The target is the PTS system fructose-specific IIA/IIB/IIC component from Gammaproteobacteria.

Target sequence: MITNLINENLICLNLQATTKEDVFIELIDVLHAQGRVSDKQQFLADIHAREELGNTGFEDGVALPHAKSAAVCEPAVAIGISRSGIEYGAEDGLPSKLFFMIASPDGGANHHIEVLAELSSKLIEDGFIDASCKRRTKKKHWVCYWKNQKWLTPRWRIKVC

Starting minibinder sequence: ERRRRRRRRIILASWIDVDDNGDRYEHIVYSYYDDNGRKYKEVVTYRYRDGRRRIVYRKRRRV

Co-folded model of the target and the binder:
């Protein structure tokens, strides 16, 4: 179930950060507070190392900072919304306002790759980004929306015994 | 200036990740129009192994 990846406590509807670095720090703080990341400095370093391979900006004001890290206890996606926008370096030149930070543990073969692919497929749905950024968007909207999606195709879905 | 040039795939996002086995993955999000003028966005993940590229994920949506 998607509830292990995303819950209301992993959603920041009004990020205080004003820079790319501060977005990373603020979202990592959320992941740490929720027991998903055990070592904030190690995960921040792993996020930076991954970003050095290529900017993780997406089109239309979205960014997907992500890393595989030994500092991740449980896989998670932290969601952040910046009302003012952040200079993130996306190729379309637009500031980034909707952030999905994907935290993946070491030793989980292809887990972060699968999560990134499925999340990207949701982001290309018509109207999804616009609806997600509305001022009236509530945390339960995110949880309900993600629970109603078929996260992880059958080949990636974890079955409950 | 043919319609075929207008249907080229435009890369909206791309990035590279590596799995625990050292296999390199390339994630690409495309935008393009088909021959009937319908617009699509498509997510493709390629795996590179032994000098070969294979599609391991593909999802397309009309937009």

All structures and changes in binding described here come from prediction, not experiment.

## Mutant 1: position 63

Tyrosine in place of the binder's Val63 is computed to be neutral. The starting design, which serves as the parent sequence, has no reliable binding pose. In the mutant, this loop tyrosine hydrogen-bonds to the backbone of target Ile124 and rests against target Asp126, but these contacts bring no advantage and the substitution is dropped.

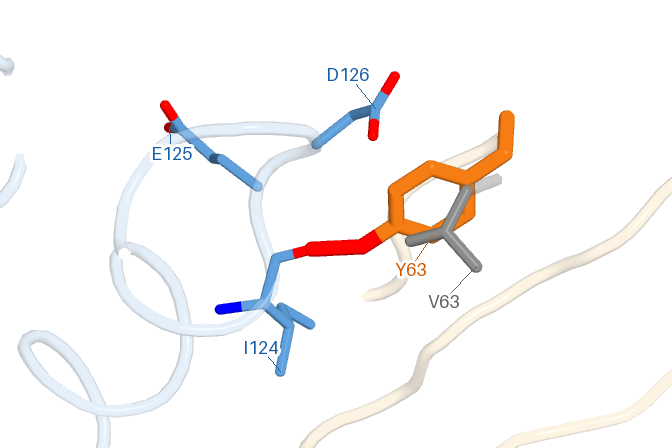
Tyrosine in place of binder Val63 near target Ile124, Glu125 and Asp126, with the old side chain gray, the new one orange and target residues blue. These views use one predicted model apiece and draw its polar contacts as dashes; the text goes by what most predictions agree on, which may be fewer bonds.

## Mutant 2: position 41

Glutamate in place of Lys41, on the binder's third strand, is computed to be unfavorable. Neither sequence docks convincingly, so no particular contact explains the cost of reversing this charge. Lys41 stays.

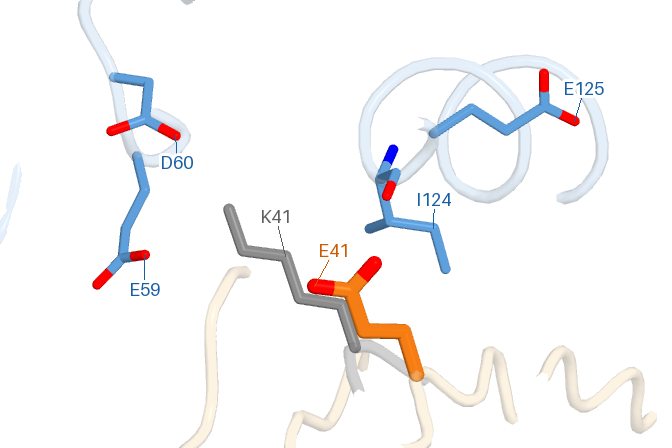
Glutamate in place of binder Lys41, with target Glu59, Asp60, Ile124 and Glu125.

## Mutant 3: position 13

With arginine in place of Ala13 on the binder's first strand, the computed effect is negligible. The long, positive side chain leaves the pose as uncertain as before, and the parent sequence is unchanged.

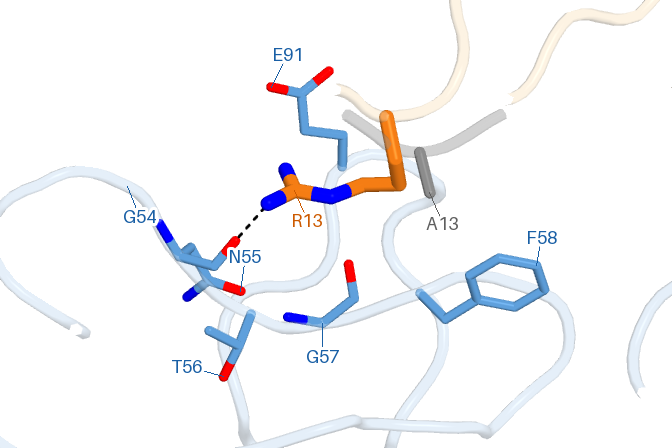
Arginine in place of binder Ala13, with target Gly54 through Phe58 and Glu91.

## Mutant 4: position 45

Valine in place of Thr45, on the binder's third strand, is computed to be strongly favorable. The design now takes a defined pose, with Val45 just grazing the target's helical residues Ile113 and Ala117.

Valine has nearly the shape of threonine, with a methyl group instead of the hydroxyl. Removing that polar group may make the strand easier to bury against a nonpolar surface, although such light contact hardly explains the size of the gain. This mutant becomes the parent sequence.

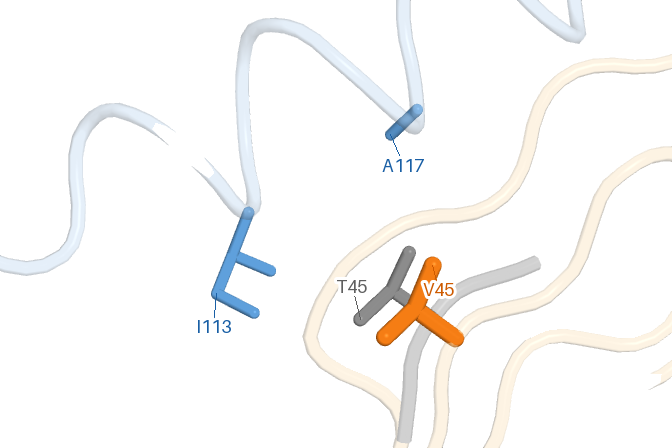
Valine in place of binder Thr45, with target Ile113 and Ala117.

## Mutant 5: position 13

Threonine in place of the binder's Ala13 is computed to be strongly unfavorable. Both side chains lie against target Phe58. Elsewhere, binder Asp17 stops packing on target His66, while binder Trp15 reaches target Arg50 and binder Asp20 reaches target Gly107 and Gly108. A branched, polar residue may sit poorly against the phenyl ring, but the contacts do not clearly account for so large a penalty. Ala13 is retained.

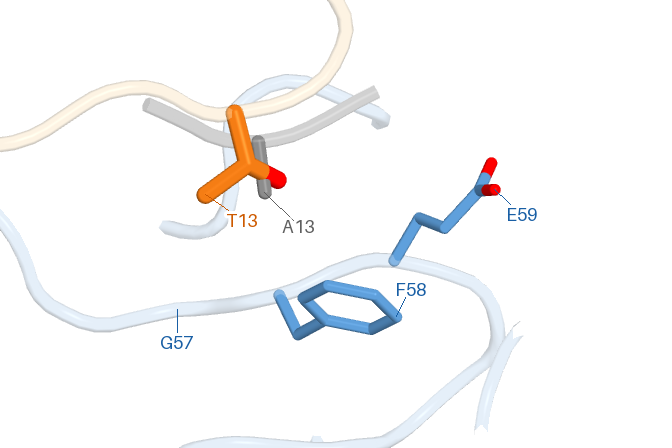
Threonine in place of binder Ala13, with target Gly57, Phe58 and Glu59.

## Mutant 6: positions 15, 19, 43 and 57

This mutant puts glutamine in place of Trp15, histidine in place of Asp19, asparagine in place of Val43 and phenylalanine in place of Tyr57. The combination is computed to be strongly unfavorable.

Binder Trp15 packs on target Leu64, His66 and Leu116, which glutamine only brushes. Binder Asn43 forms hydrogen bonds with the target helix but gives up valine's contact with target Ile124. Binder Phe57 cannot keep tyrosine's hydrogen bond to target Glu118, whereas binder His19 preserves the bond to target Asn110. The pose shifts, and binder Asp17 loses its bonds to target Arg50 and His66.

Trading nonpolar packing for polar groups is a plausible cause, though no substitution is tested separately. None is kept.

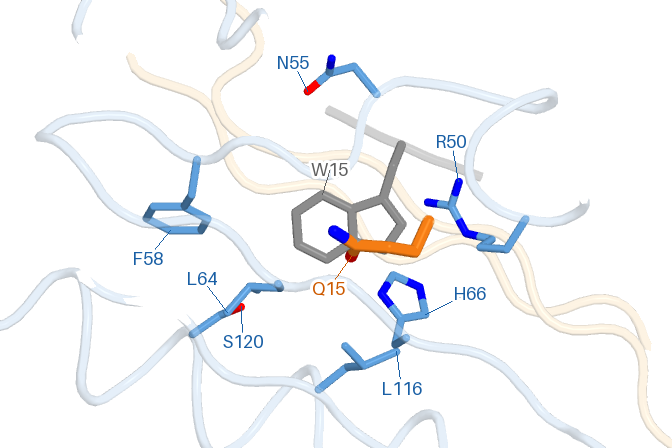
Glutamine in place of binder Trp15, with target residues including Arg50, Leu64, His66 and Leu116.

## Mutant 7: positions 12, 13, 25 and 57

Tyrosine in place of Leu12, lysine in place of Ala13, alanine in place of Tyr25 and phenylalanine in place of Tyr57 are together computed to be unfavorable.

Binder Tyr12 keeps leucine's contact with target Glu59. Binder Lys13 exchanges packing on target Phe58 for hydrogen bonds to the backbone of target Asn55 and Gly57. Removing the tyrosines at binder positions 25 and 57 costs hydrogen bonds to target Asn110 and Glu118, respectively. The new bonds apparently do not repay the losses, but the cause cannot be narrowed to one position. The parent sequence stands.

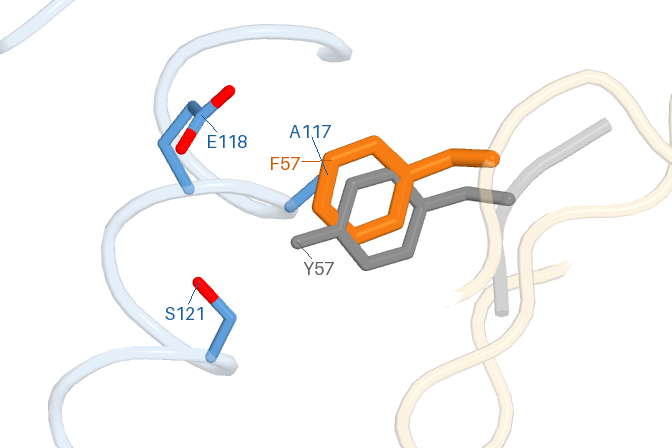
Phenylalanine in place of binder Tyr57, with target Ala117, Glu118 and Ser121.

## Mutant 8: position 56

On the binder's fourth strand, isoleucine in place of Val56 is computed to make little difference. Valine has no persistent target contact here, and the longer isoleucine only skims target Ile113, probably burying too little surface to matter. Val56 remains.

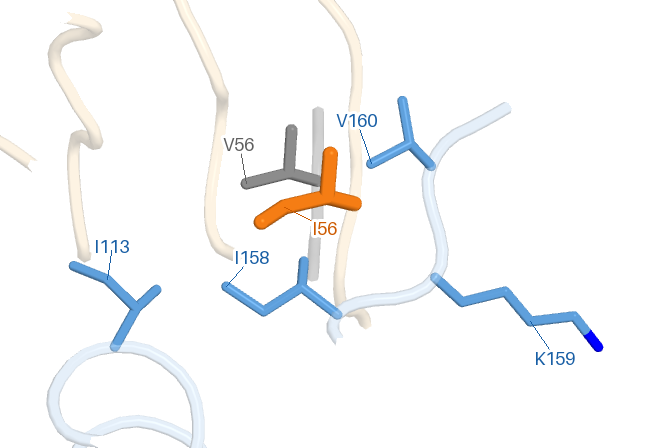
Isoleucine in place of binder Val56, with target Ile113, Ile158, Lys159 and Val160.

## Mutant 9: positions 17, 19, 41 and 42

Here the binder carries leucine in place of Asp17, threonine in place of Asp19, aspartate in place of Lys41 and glutamine in place of Glu42. The set is computed to be strongly unfavorable, and no dependable pose remains.

In the parent sequence, Asp17 forms a salt bridge with target Arg50 and a hydrogen bond with target His66, neither of which leucine can supply. Binder Lys41 pairs with target Glu59 and Asp60, which would be expected to repel an aspartate. Binder Asp19 bonds to target Asn110, and binder Glu42 is marginal to the interface. Broken charge pairing is a likely but unisolated cause, and the set is discarded.

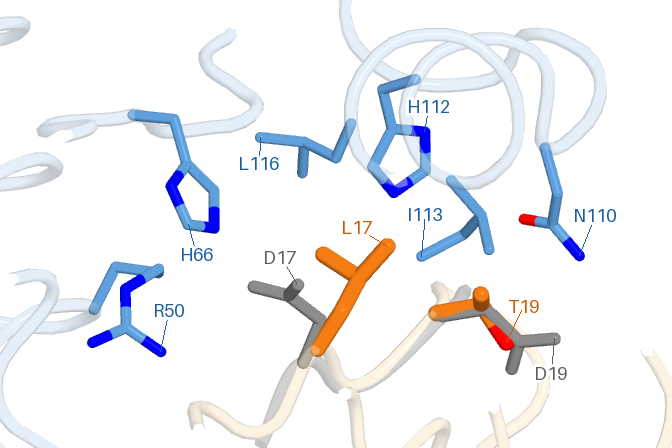
Leucine in place of binder Asp17 and threonine in place of Asp19, laid onto the parent sequence's pose beside target Arg50, His66, Asn110 and His112.

## Mutant 10: positions 12, 18, 25 and 42

Combining lysine in place of Leu12, isoleucine in place of Val18, and leucine in place of both Tyr25 and Glu42 is computed to be strongly unfavorable. This mutant also fails to settle into a pose.

In the parent sequence, Leu12 packs on target Glu59, and Tyr25 bonds to target Asn110 while resting on target Ile113. Binder Val18 and Glu42 make only glancing contacts, with target Leu53 and Ile124. These contacts do not reveal which substitution matters, and none is carried forward.

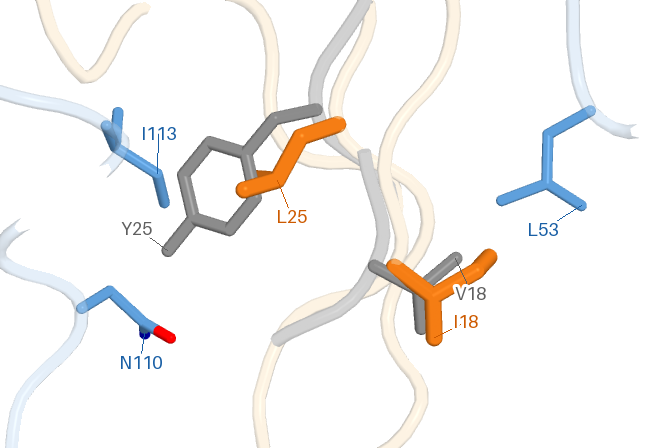
Leucine in place of binder Tyr25 and isoleucine in place of Val18, with target Leu53, Asn110 and Ile113.

## Mutant 11: positions 25, 55, 59 and 61

Valine in place of each of Tyr25, Ile55 and Arg61, together with histidine in place of Lys59, is computed to be favorable.

Binder Val25 still packs on target Ile113, without tyrosine's bond to target Asn110. On the fourth strand, binder His59 stays against target Ser121 but lacks lysine's salt bridge to target Glu118. Binder Val61 keeps the packing on target Ile124 and Glu125, while arginine's salt bridge and hydrogen bonds disappear. Position 55 has no lasting target contact in either form. Elsewhere, binder Trp15 gains contact with target Thr56 and Ser120 and leaves His66.

The polar bonds given up are evidently dispensable in this combination. Valine's preference for strands may help, but the gain belongs to the group, which is adopted as the parent sequence.

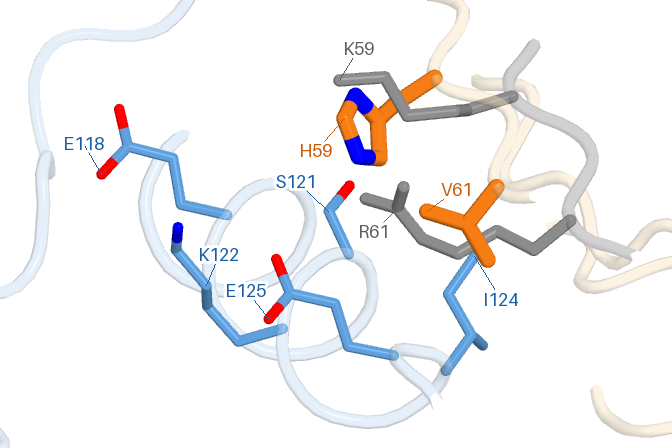
Valine in place of binder Arg61 and histidine in place of Lys59, with target Glu118, Ser121, Ile124 and Glu125.

## Mutant 12: position 47

Lysine in place of Arg47, on the binder's third strand, is computed to be neutral. Arginine hydrogen-bonds to the backbone of target Lys159, whereas lysine finds no regular partner. That bond may be worth little, or new contacts from binder Asp17 and Asp19 to target His112 and Lys68 may offset its loss. Arg47 stays.

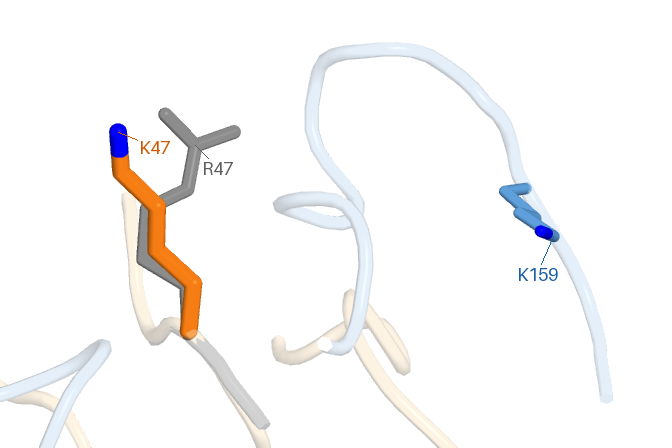
Lysine in place of binder Arg47, with target Lys159.

## Mutant 13: position 27

Isoleucine in place of His27, on the binder's second strand, is computed to be strongly unfavorable. Histidine packs on target Ile113, Leu116 and Ala117 and hydrogen-bonds to the Ile113 backbone. Isoleucine loses that bond and the Ala117 contact, and the salt bridge from binder Asp17 to target Arg50 also breaks.

Despite its nonpolar neighbors, this site seems to suit a flat ring with a hydrogen-bonding edge, which may also hold the binder in register. His27 is retained.

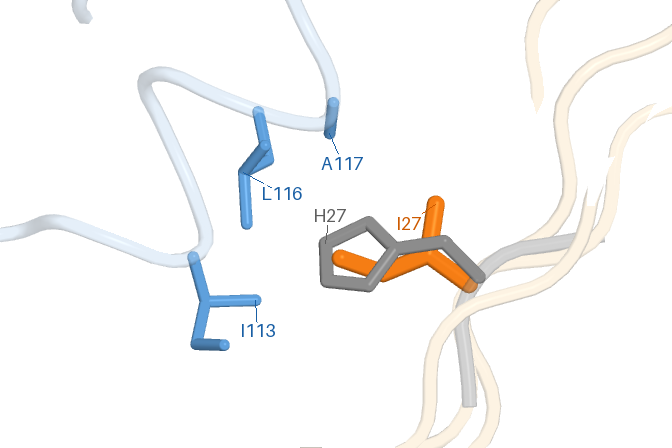
Isoleucine in place of binder His27, with target Ile113, Leu116 and Ala117.

## Mutant 14: position 41

With asparagine in place of the binder's Lys41, the change is computed to be strongly unfavorable. Both residues pack on target Ile124, but only lysine forms a salt bridge with target Glu59. The penalty therefore probably reflects the missing positive charge and the shorter reach. The parent sequence keeps Lys41.

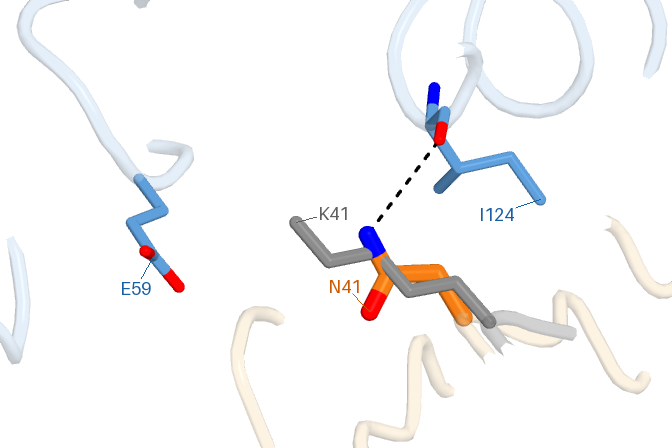
Asparagine in place of binder Lys41, with target Glu59 and Ile124.

## Mutant 15: position 41

Isoleucine in place of Lys41 is computed to be strongly unfavorable, leaving the binder without a trustworthy pose. A nonpolar side chain could in principle suit target Ile124, but it cannot pair with target Glu59. Acidic, neutral polar and nonpolar replacements all fare worse than lysine, which suggests that its charge helps position the binder. Lys41 again stays.

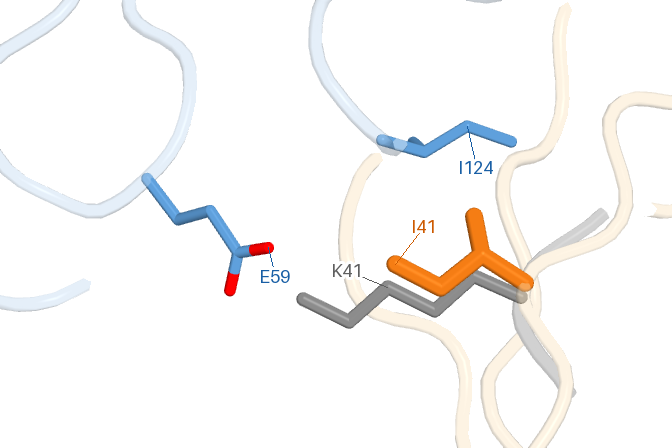
Isoleucine in place of binder Lys41, laid onto the parent sequence's pose beside target Glu59 and Ile124.

## Mutant 16: position 15

Phenylalanine in place of Trp15, on the binder's first strand, is computed to be favorable. It keeps tryptophan's packing on target Thr56, Phe58, Leu64 and Leu116 and adds packing on Gly57 and His66. It gives up the hydrogen bond to the target's Gly57 backbone and the contact with Ser120. Elsewhere, binder Ile16 meets target Leu53, and binder Val45 and Val56 meet target Trp156.

The smaller ring may fit this largely nonpolar pocket better and let neighboring residues settle closer. This mutant becomes the parent sequence.

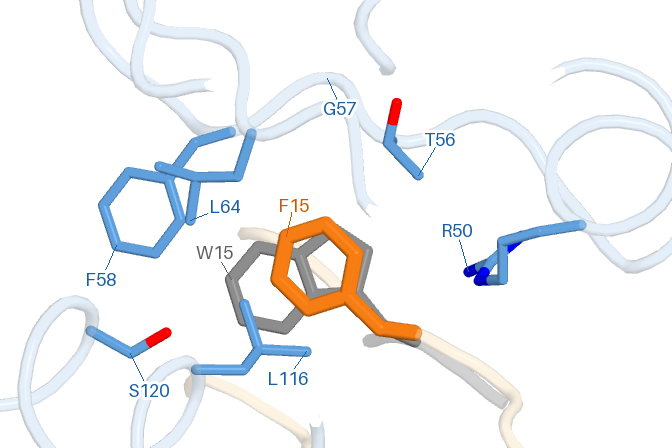
Phenylalanine in place of binder Trp15, with target residues including Thr56, Gly57, Phe58, Leu64 and Leu116.

## Mutant 17: position 43

Alanine in place of Val43, on the binder's third strand, is computed to be unfavorable. Valine spans target Ser120 and Ile124, while alanine reaches only Ser120. Binder Val45 and Val56 also lose contact with target Trp156. The asparagine in mutant 6 likewise misses Ile124, so nonpolar bulk that reaches this residue appears useful. Val43 is kept.

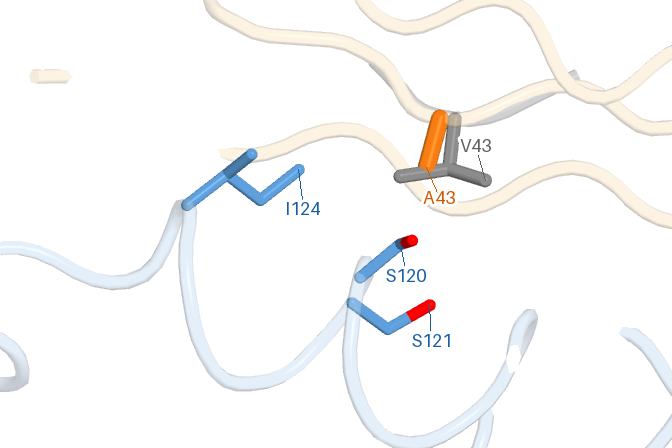
Alanine in place of binder Val43, with target Ser120, Ser121 and Ile124.

## Mutant 18: position 18

For isoleucine in place of the binder's Val18, the computed effect is essentially nil. Either residue hydrogen-bonds to target His112 through its own backbone, so the side chain probably matters little. This also suggests that Ile18 alone does not explain the result of mutant 10, although the parent sequence differs. Val18 remains.

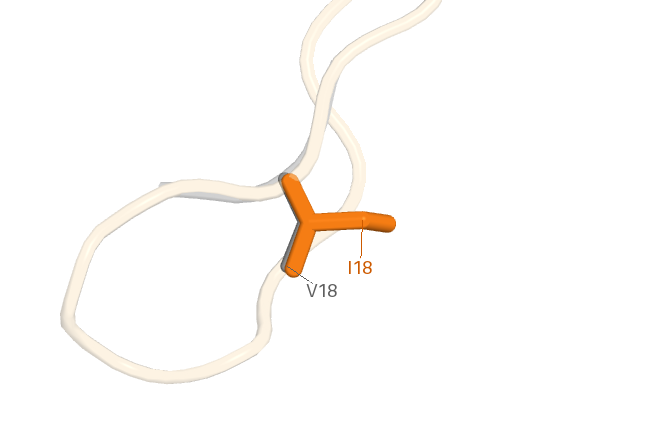
Isoleucine in place of binder Val18, with no target residue near enough to be drawn.

## Mutant 19: position 17

Histidine in place of the binder's Asp17 is computed to be unfavorable. Aspartate forms a salt bridge with target Arg50, hydrogen-bonds to target His66 and packs on target His112, whereas histidine only rests on target Ile113. The bonds from binder Val18 to target His112 and from binder His27 to target Ile113 are lost too. A small, negative side chain seems to suit this arginine- and histidine-lined site, consistent with mutant 9. Asp17 is retained.

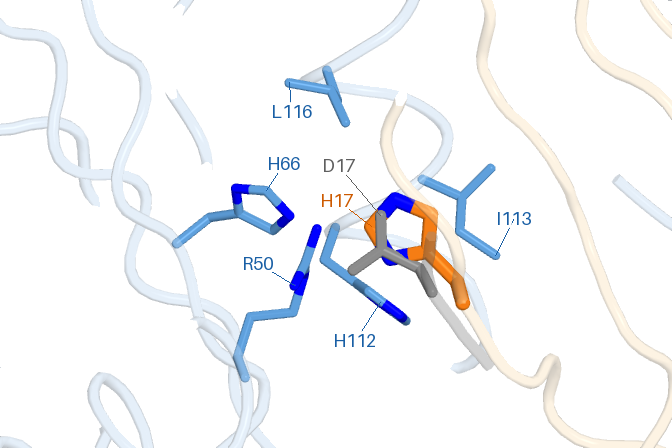
Histidine in place of binder Asp17, with target Arg50, His66, His112, Ile113 and Leu116.

## Final design and target preferences

The best design overall is mutant 16, which differs from the start by Phe15, Val25, Val45, Val55, His59 and Val61. Its predicted binding is far better than the starting design's, and its interface is modelled with confidence.

Final sequence: ERRRRRRRRIILASFIDVDDNGDRVEHIVYSYYDDNGRKYKEVVVYRYRDGRRRVVYRHRVRV

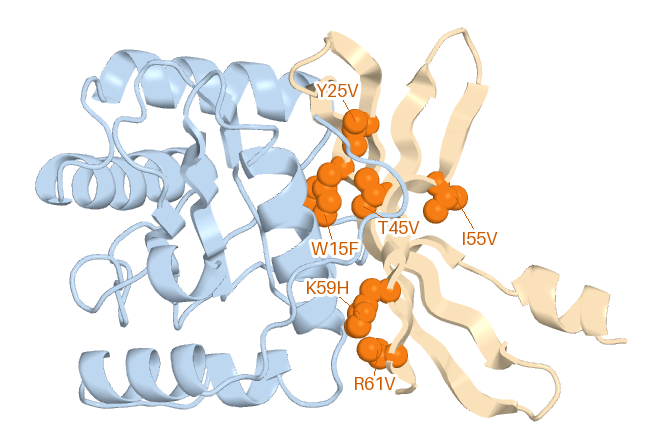
The final complex, with the target pale blue, the binder pale orange and side chains that differ from the start as orange spheres.

The predictions favor a binder sheet with a largely nonpolar center. At binder position 15, phenylalanine is preferred to tryptophan in the pocket around target Phe58, Leu64 and Leu116. Alanine suits position 13 against target Phe58, and valines suit position 43 against target Ile124 and position 45 near target Trp156. Binder Val25, His59 and Val61 line the target's surface from Ile113 to Glu125, though they are supported only as a group with Val55.

The predictions also favor specific polar partners: aspartate at binder position 17 for target Arg50 and His66, histidine at 27 for the backbone of target Ile113, and lysine at 41 for target Glu59. In the final model, binder Asp20 also pairs with target Lys68, and binder Val56 and Tyr57 pack on target Trp156, but these contacts are not tested in isolation.

The changes to avoid, by these predictions, are removing the charge at binder position 17 or 41, putting isoleucine at 27, placing threonine at 13 or 45, and shrinking Val43. Conservative substitutions at 18, 47 and 56 bring no computed benefit.